Q: What is the target?

A: It is the RNA polymerase subunit sigma-24 from Pseudoalteromonas, possibly just one domain of it. Sigma factors direct bacterial RNA polymerase to promoters.

Q: The designed partner is a 74-residue minibinder, and these are the starting sequences.

Target: MEPSKVALLVLSAQQGNRRAFETLCEAFYQPSWRFAMKLSGQRACADDICQDVWTSVAKKLGQLKEPSAFRAWVFRAIYRRFISQKQGESRFEDTQPEQAYETPDLDTSLSILALINQLADDERHCVYLFYLEQMSLRDIANILDVPQGTVKSRLNRARAQLRAMVNEEQAS

Starting binder: MTVEEILKMLEYAMRLLSKYDDPDSKEALEITKKLYEKIKKSGKVTKSNNIDILFVKGAVREVKRSEGYDDLLQ

In silico complex, binder last:
């Protein structure tokens, strides 16, 4: 959905248009759920995060100052809810989502998707948002609450790690 | 994607990235040039090449966003 269409729907929904809000949900629920799955690694957790976030979005949509930022705003809410659930504990998370659901929009093979899942969390989250969700560096920084330079350095480290994992360079 | 389709995409990326002088665009351009030559010479795409293709596509997308908008959030 184009940013200008998103902005129009957000403005309409902020004025009480229920159909406009339903259209936003239809467009953004599945992407937001996929992100929650990437973060949590568990369907039940992703479902809970999305239920809470979309309830909050419905109540707080009027607080969104820039209507075209709706997608990033929802994704930030997903991330913050996830962090809140994991607050106080460091936990090994194996992000083995339904791999058949990974986007075919990558011209790369499914084997690269498996390698992405092996990255450390902060690198994996940046790679997911930048390459799979095709979000801007600015939006990713806002979602993850880090400086844009941190996003760039995480992506650079991820690239180096993915190349090291591939191990195919000398066989090709 | 076929090797020819990838080479055409890389040619497009080189034309686009060459318009810009910022460090990120210059770095992406050099990666794209090396990748193009490797694939053209070998006639095949390796797993390592796919990592670089991924990063080239990301760089192109960032440039297209800045070209299409003044970032109203800057």
């Amino acid at each position: 959905m184009e940013p200008s269409k998103v902005a129009l729907l957000v403005l309409s929904a902020q004025q009480g248009n229920r159909r406009a809000f339903e259209t936003l949900c239809e467009a953004f629920y599945q992407p937001s759920w996929r992100f929650a799955m990437k973060l949590s690694g568990q369907r039940a957790c992703a479902d809970d995060i999305c239920q809470d976030v979309w309830t909050s979005v419905a109540k707080k949509l009027g607080q969104l100052k820039e209507p075209s930022a709706f997608r990033a705003w929802v994704f930030r809410a997903i991330y913050r809810r996830f962090i809140s659930q994991k607050q106080g504990e460091s936990r090994f998370e194996d992000t083995q989502p339904e791999q058949a659901y990974e986007t075919p929009d990558l011209d790369t093979s499914l084997s690269i998707l498996a390698l992405i899942n092996q990255l450390a969390d902060d690198e994996r989250h940046c790679v997911y948002l930048f390459y799979l969700e095709q979000m801007s560096l600015r939006d990713i920084a806002n979602i993850l609450d880090v400086p844009q330079g941190t996003v760039k350095s995480r992506l650079n480290r991820a690239r180096a790690q993915l190349r090291a994992m591939v191990n195919e360079e000398q066989a090709s | 994607m076929t090797v020819e389709e990838i080479l055409k995409m890389l040619e497009y990326a080189m034309r686009l990235l060459s318009k810009y002088d910022d460090p990120d665009s210059k770095e992406a351009l050099e990666i794209t040039k090396k990748l193009y030559e490797k694939i053209k010479k070998s006639g095949k795409v390796t797993k390592s090449n796919n990592i670089d293709i991924l990063f080239v596509k990301g760089a192109v997308r960032e440039v297209k966003r800045s070209e299409g908008y003044d970032d109203l959030l800057q």

Where on the target is the site?

A: It is mostly helical, with hydrophobic residues such as Ile112, Phe130, Tyr131, Leu162 and Val166, the basic Lys152, Arg159 and Arg163, and a loop from Gln134 to Ser136. The binder faces it mainly with helix 3. Every structure and binding effect described here is computed, not measured.

Q: Each round alters the parent, meaning the best design so far. What does p.Phe55Met do in the first?

A: The modelled interaction gets weaker. The binder's Phe55, in helix 3, lies against target Arg159, and methionine does too. A flat ring may cover the arginine better than a flexible chain does. Phe55 stays.

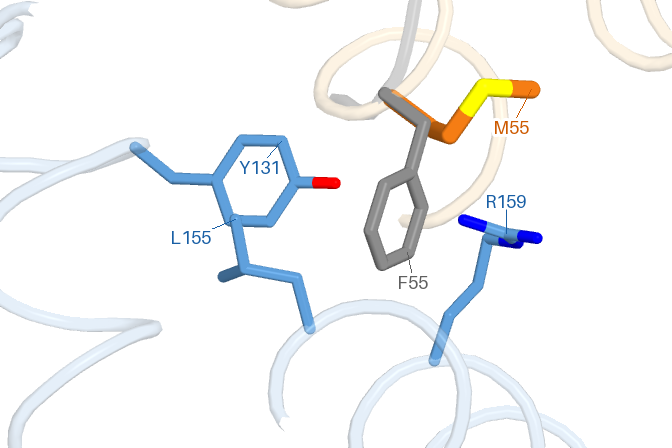
The replacement p.Phe55Met near target Tyr131, Leu155 and Arg159, with the old side chain gray, the new one orange and target residues blue. Throughout, dashed lines are the polar contacts of just the one model drawn; a bond that most other predictions lack is treated as absent in the text.

Q: And p.Glu62Gln?

A: Predicted affinity is higher, making this the new parent. Glu62, in helix 3, touches target Phe130 and Leu137 and hydrogen-bonds to the Leu137 backbone; glutamine keeps only the packing on Leu137. The pose shifts, however. Binder Phe55 gains target Leu162 and Arg163, and binder Arg65 bonds to the backbone of target Met135, while binder Lys47 leaves target Val166. The benefit may come from this reseating, or from removing a charge beside hydrophobic residues.

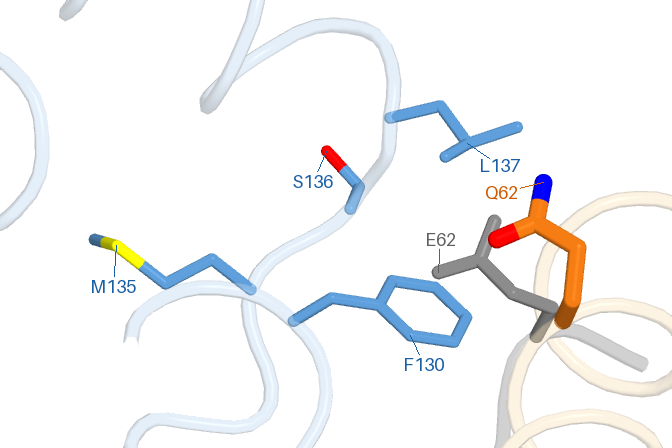
The replacement p.Glu62Gln with target Phe130, Met135, Ser136 and Leu137.

Q: What about p.Lys47Leu?

A: It gives a poorer predicted binder and is dropped. Lys47, in helix 3, only grazes target Ser111, whereas leucine rests on Ser111 and Val166. But binder Phe55 loses target Leu162 and Arg163, which may outweigh the local gain.

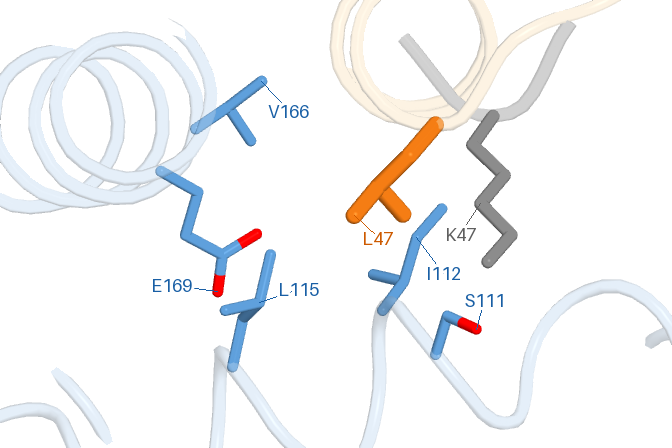
The replacement p.Lys47Leu among target Ser111, Ile112, Leu115, Val166 and Glu169.

Q: How does p.Arg61Gln + p.Gln74Leu fare?

A: Predicted affinity is far lower, and the pair is discarded. The parent's Arg61, in helix 3, hydrogen-bonds to the backbone of target Phe130 and lies against Gln134, which the binder's terminal Gln74 just brushes. The variant has no reliable pose to inspect. Losing the arginine's reach is a plausible cause, but the replacements are not separated.

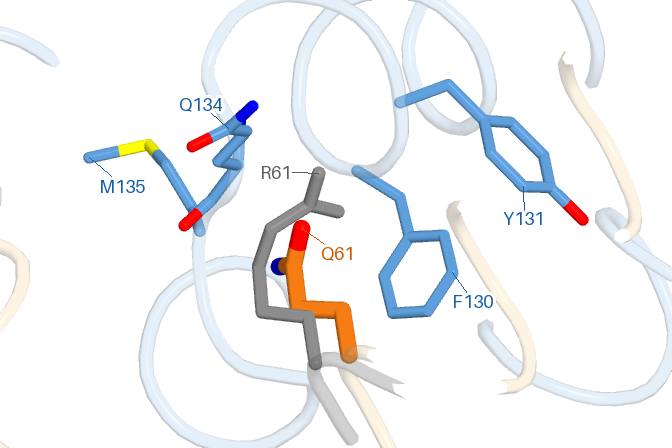
The replacement p.Arg61Gln beside target Phe130, Tyr131, Gln134 and Met135.

Q: What happens with p.Arg61Tyr + p.Arg65Asn?

A: The modelled interaction gets much weaker, with no trustworthy pose, so the parent stands. Besides Arg61, this removes Arg65, which bonds from helix 3 to the backbone of target Gln134 and Met135 and touches Ser136. Arginine's long reach and multiple hydrogen-bond donors suit exposed backbone carbonyls, and the new residues probably cannot reproduce that grip.

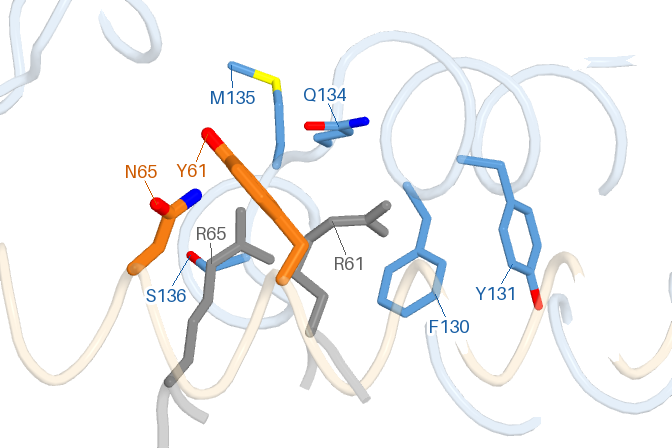
The replacements p.Arg61Tyr + p.Arg65Asn near target Phe130, Gln134, Met135 and Ser136.

Q: And p.Ser48Thr + p.Phe55Tyr?

A: Together they are predicted to impair binding severely and are not kept. In helix 3, Ser48 hydrogen-bonds to target Gln170, while Phe55 nestles among target Tyr131, Arg159, Leu162 and Arg163. An added methyl or hydroxyl could crowd either spot, but the variant's placement is too uncertain to tell.

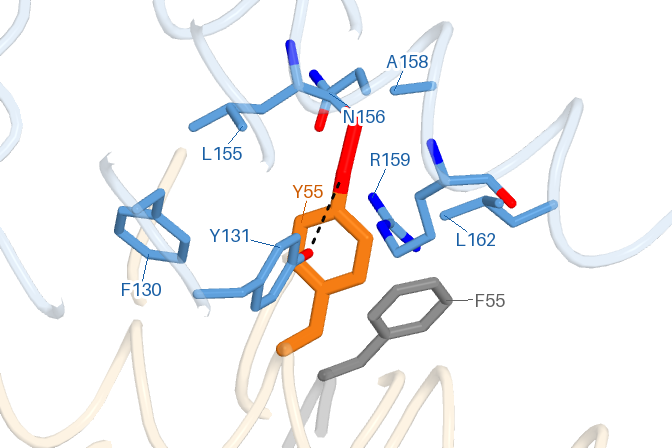
The replacement p.Phe55Tyr among target residues including Tyr131, Leu155, Arg159 and Leu162.

Q: What comes of p.Phe55Leu + p.Gln62Arg?

A: This is a much poorer predicted binder, and it is set aside with no dependable pose. Leucine offers less surface to the pocket that Phe55 fills, and arginine puts a bulky charge where Gln62 meets target Leu137. Either could be responsible.

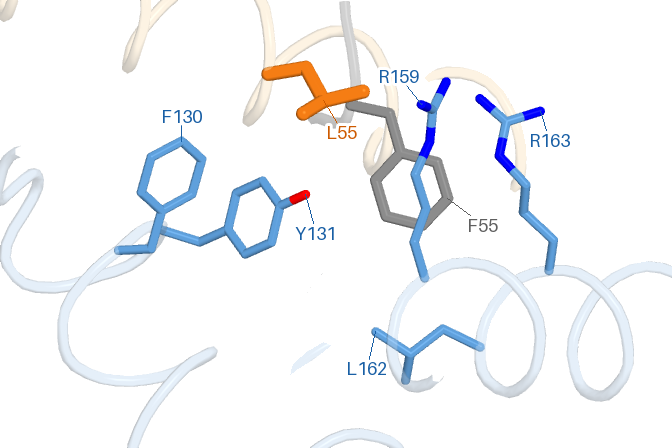
The replacement p.Phe55Leu with target Phe130, Tyr131, Arg159, Leu162 and Arg163.

Q: What about p.Asp52Glu + p.Val63Ser?

A: The pair is predicted to improve binding and enters the parent. Both positions are in helix 3. Asp52 forms a salt bridge with target Arg163; the longer glutamate keeps it and also packs against that arginine. Neither valine nor serine at 63 makes a lasting target contact, and binder Arg65 loses its bonds to the backbone of target Gln134 and Met135. The glutamate's reach is the visible explanation, though Ser63 could contribute indirectly.

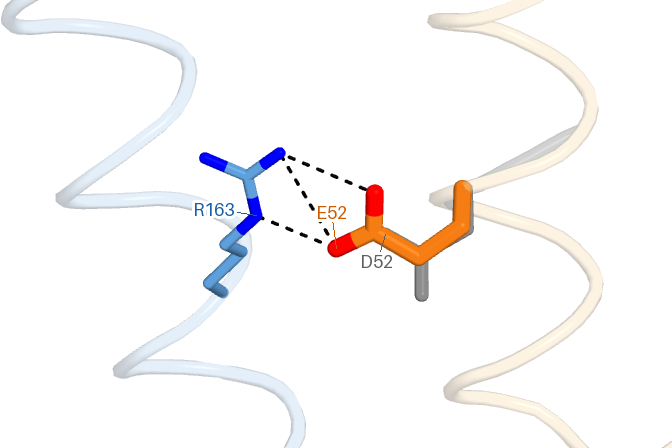
The replacement p.Asp52Glu beside target Arg163.

Q: What does p.Arg61Tyr do on its own?

A: Predicted affinity is lower, so Arg61 remains. Tyrosine still lies against target Gln134, but bonds to that residue's backbone in place of Phe130's. Binder Glu52 also stops packing against target Arg163. This suggests that a hydrogen bond to a different partner does not make up for the arginine's.

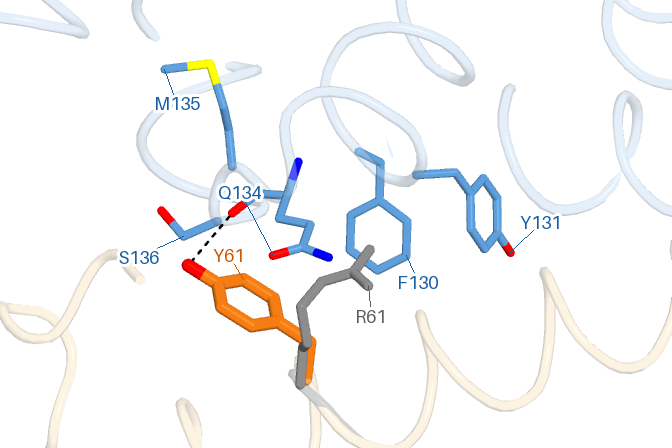
The replacement p.Arg61Tyr near target Phe130, Tyr131, Gln134, Met135 and Ser136.

Q: And p.Arg61Asn + p.Gln62Met?

A: The modelled interaction becomes far weaker, and neither is carried forward. No pose is credible. Asparagine is probably too short for Arg61's bond to the target's Phe130 backbone. Gln62 only skims target Phe130 and Leu137 in this parent, but methionine may share the blame.

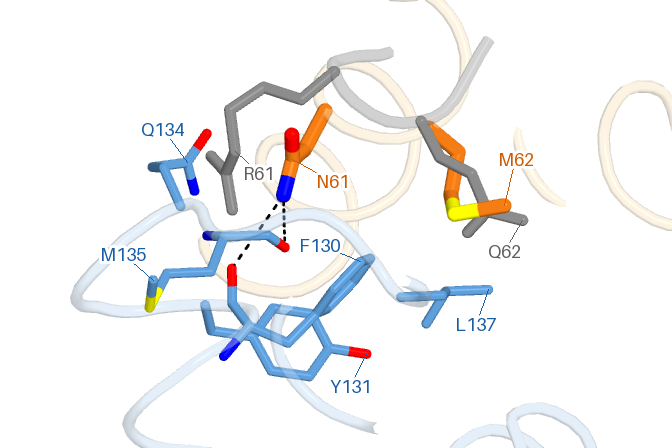
The replacements p.Arg61Asn + p.Gln62Met with target Phe130, Tyr131, Gln134 and Leu137.

Q: How does p.Thr46Asp + p.Lys47Leu turn out?

A: It is a better predicted binder and becomes the parent. Thr46, in the loop before helix 3, has no stable target contact, whereas aspartate hydrogen-bonds to target Gln170. Leu47 turns the lysine's glancing contacts with target Ser111, Val166 and Glu169 into packing on the first two, although binder Ile51 loses target Leu162.

Leu47 alone lowered predicted affinity in an earlier parent. Here Phe55 keeps its contacts, so the leucine's value may depend on Asp46 or on the intervening replacements. Asp46 is never tried alone.

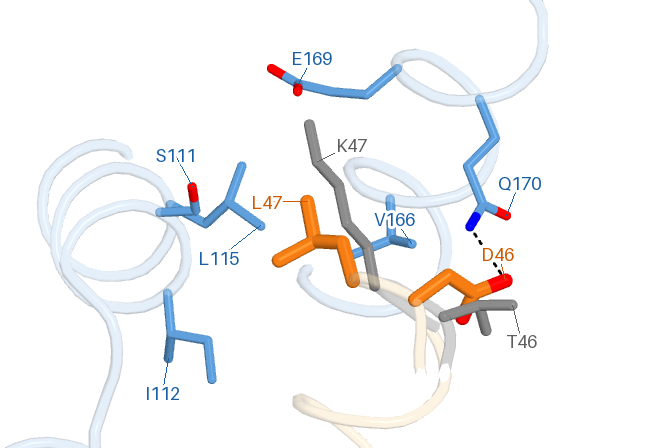
The replacements p.Thr46Asp + p.Lys47Leu near target Ser111, Val166, Glu169 and Gln170.

Q: What about p.Glu52Lys + p.Leu72Ile?

A: Predicted affinity is much lower, and the parent is retained. Lysine gives up Glu52's salt bridge to target Arg163 and finds no steady partner. Position 72, in the binder's tail, has no persistent target contact with either residue. The likely cause is a positive charge facing an arginine, though it is not isolated.

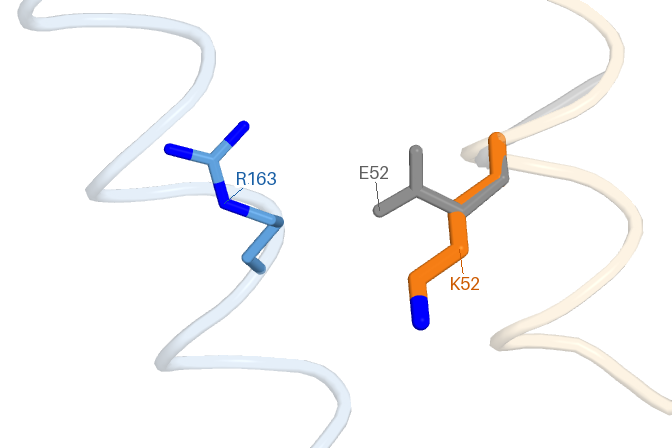
The replacement p.Glu52Lys beside target Arg163.

Q: And p.Ile51Leu + p.Ser66Glu?

A: Predicted binding is about the same, so the pair is not adopted. In helix 3, Ile51 sits against target Ile112 and Val166, and leucine adds Leu162 and Arg163. Glu66 just reaches target Leu137, where serine has no regular contact. Touching more residues need not mean a better fit.

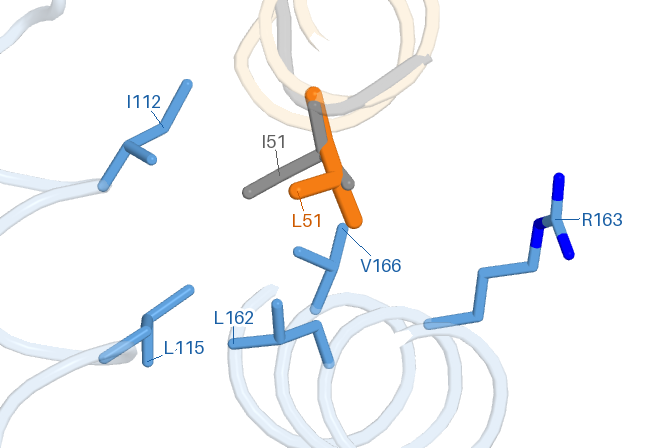
The replacement p.Ile51Leu among target Ile112, Leu115, Leu162, Arg163 and Val166.

Q: What does p.Leu47Tyr + p.Ile51Met do?

A: It is predicted to impair binding greatly and is rejected. Leu47 and Ile51 flank target Val166, also touching Ser111 and Ile112 respectively. A bulky ring and a flexible chain may fit this patch badly, but without a convincing pose that remains a guess.

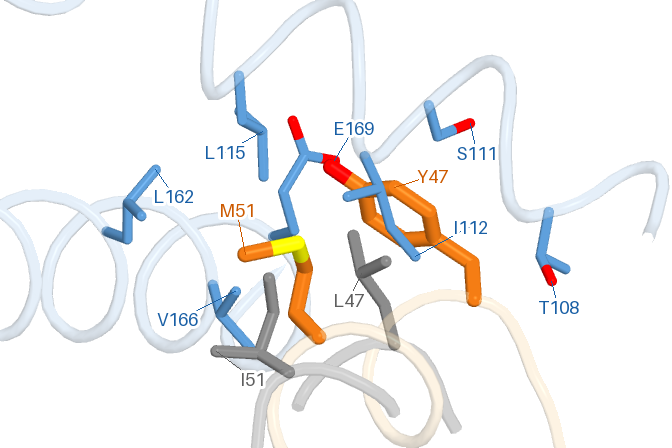
The replacements p.Leu47Tyr + p.Ile51Met near target Ser111, Ile112, Leu115 and Val166.

Q: How about p.Asp71Asn?

A: The modelled interaction is essentially unchanged, and Asp71 stays. Neither side chain engages the target consistently from the binder's tail, so the charge there seems to matter little.

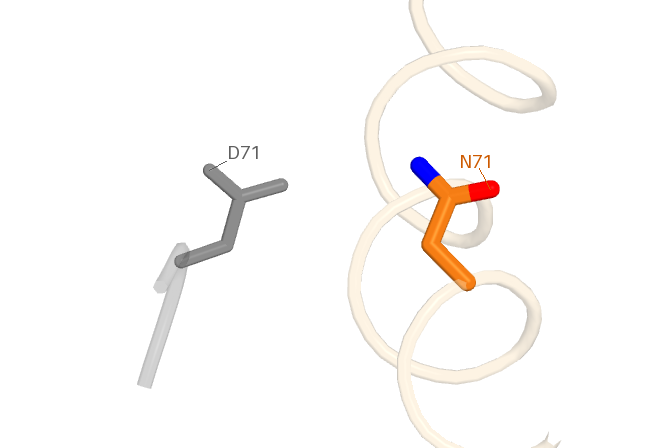
The replacement p.Asp71Asn, with the old binder laid onto the new pose and no target residue close enough to draw.

Q: And p.Met14Ile + p.Ser66Glu?

A: Predicted affinity hardly moves, and the parent is kept. Position 14 in helix 1 and position 66 in helix 3 lack steady target contacts before and after. Binder Leu47 loses target Ser111, with no evident net cost.

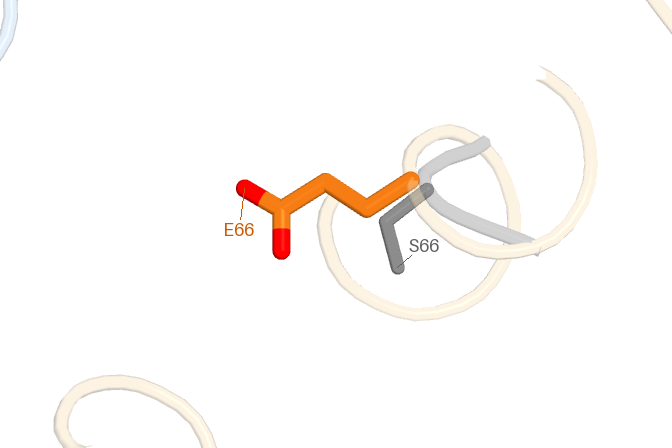
The replacement p.Ser66Glu, with no target residue close enough to draw.

Q: Which design is best overall?

A: The one carrying p.Thr46Asp + p.Lys47Leu + p.Asp52Glu + p.Glu62Gln + p.Val63Ser. It is a far better predicted binder than the start, with a confidently modelled interface.

Final binder: MTVEEILKMLEYAMRLLSKYDDPDSKEALEITKKLYEKIKKSGKVDLSNNIEILFVKGAVRQSKRSEGYDDLLQ

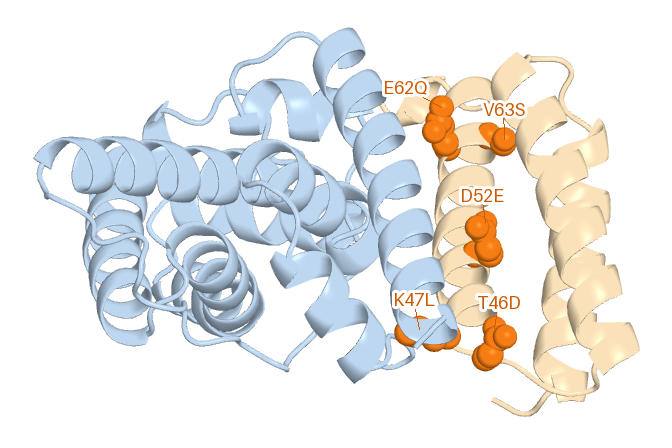
The whole final complex, with the target pale blue, the binder pale orange and side chains that differ from the start as orange spheres.

Q: So what does this target want from a binder?

A: The predictions favor a helix with a hydrophobic middle and polar anchors. Binder Phe55 fills the space among target Tyr131, Arg159, Leu162 and Arg163. A branched aliphatic residue at 51 covers target Ile112 and Val166, joined by Leu47 in the context that includes Asp46, which bonds to target Gln170. Position 52 suits an acid facing target Arg163, with glutamate in the best design, and 62 suits glutamine over glutamate.

Binder Arg61 holds the target's Phe130 backbone, and in the final model Arg65 again bonds to the backbone of Gln134 and Met135. Binder Leu54 on target Tyr131, and the salt bridges from binder Asp24 and Lys57 to target Lys152 and Asp107, are present but never varied.

The predictions argue against replacing Phe55 or Arg61 and, on evidence from paired replacements only, against a positive charge at 52 or tyrosine at 47 with methionine at 51. The changes tried at 14, 66 and 71 bring no apparent gain.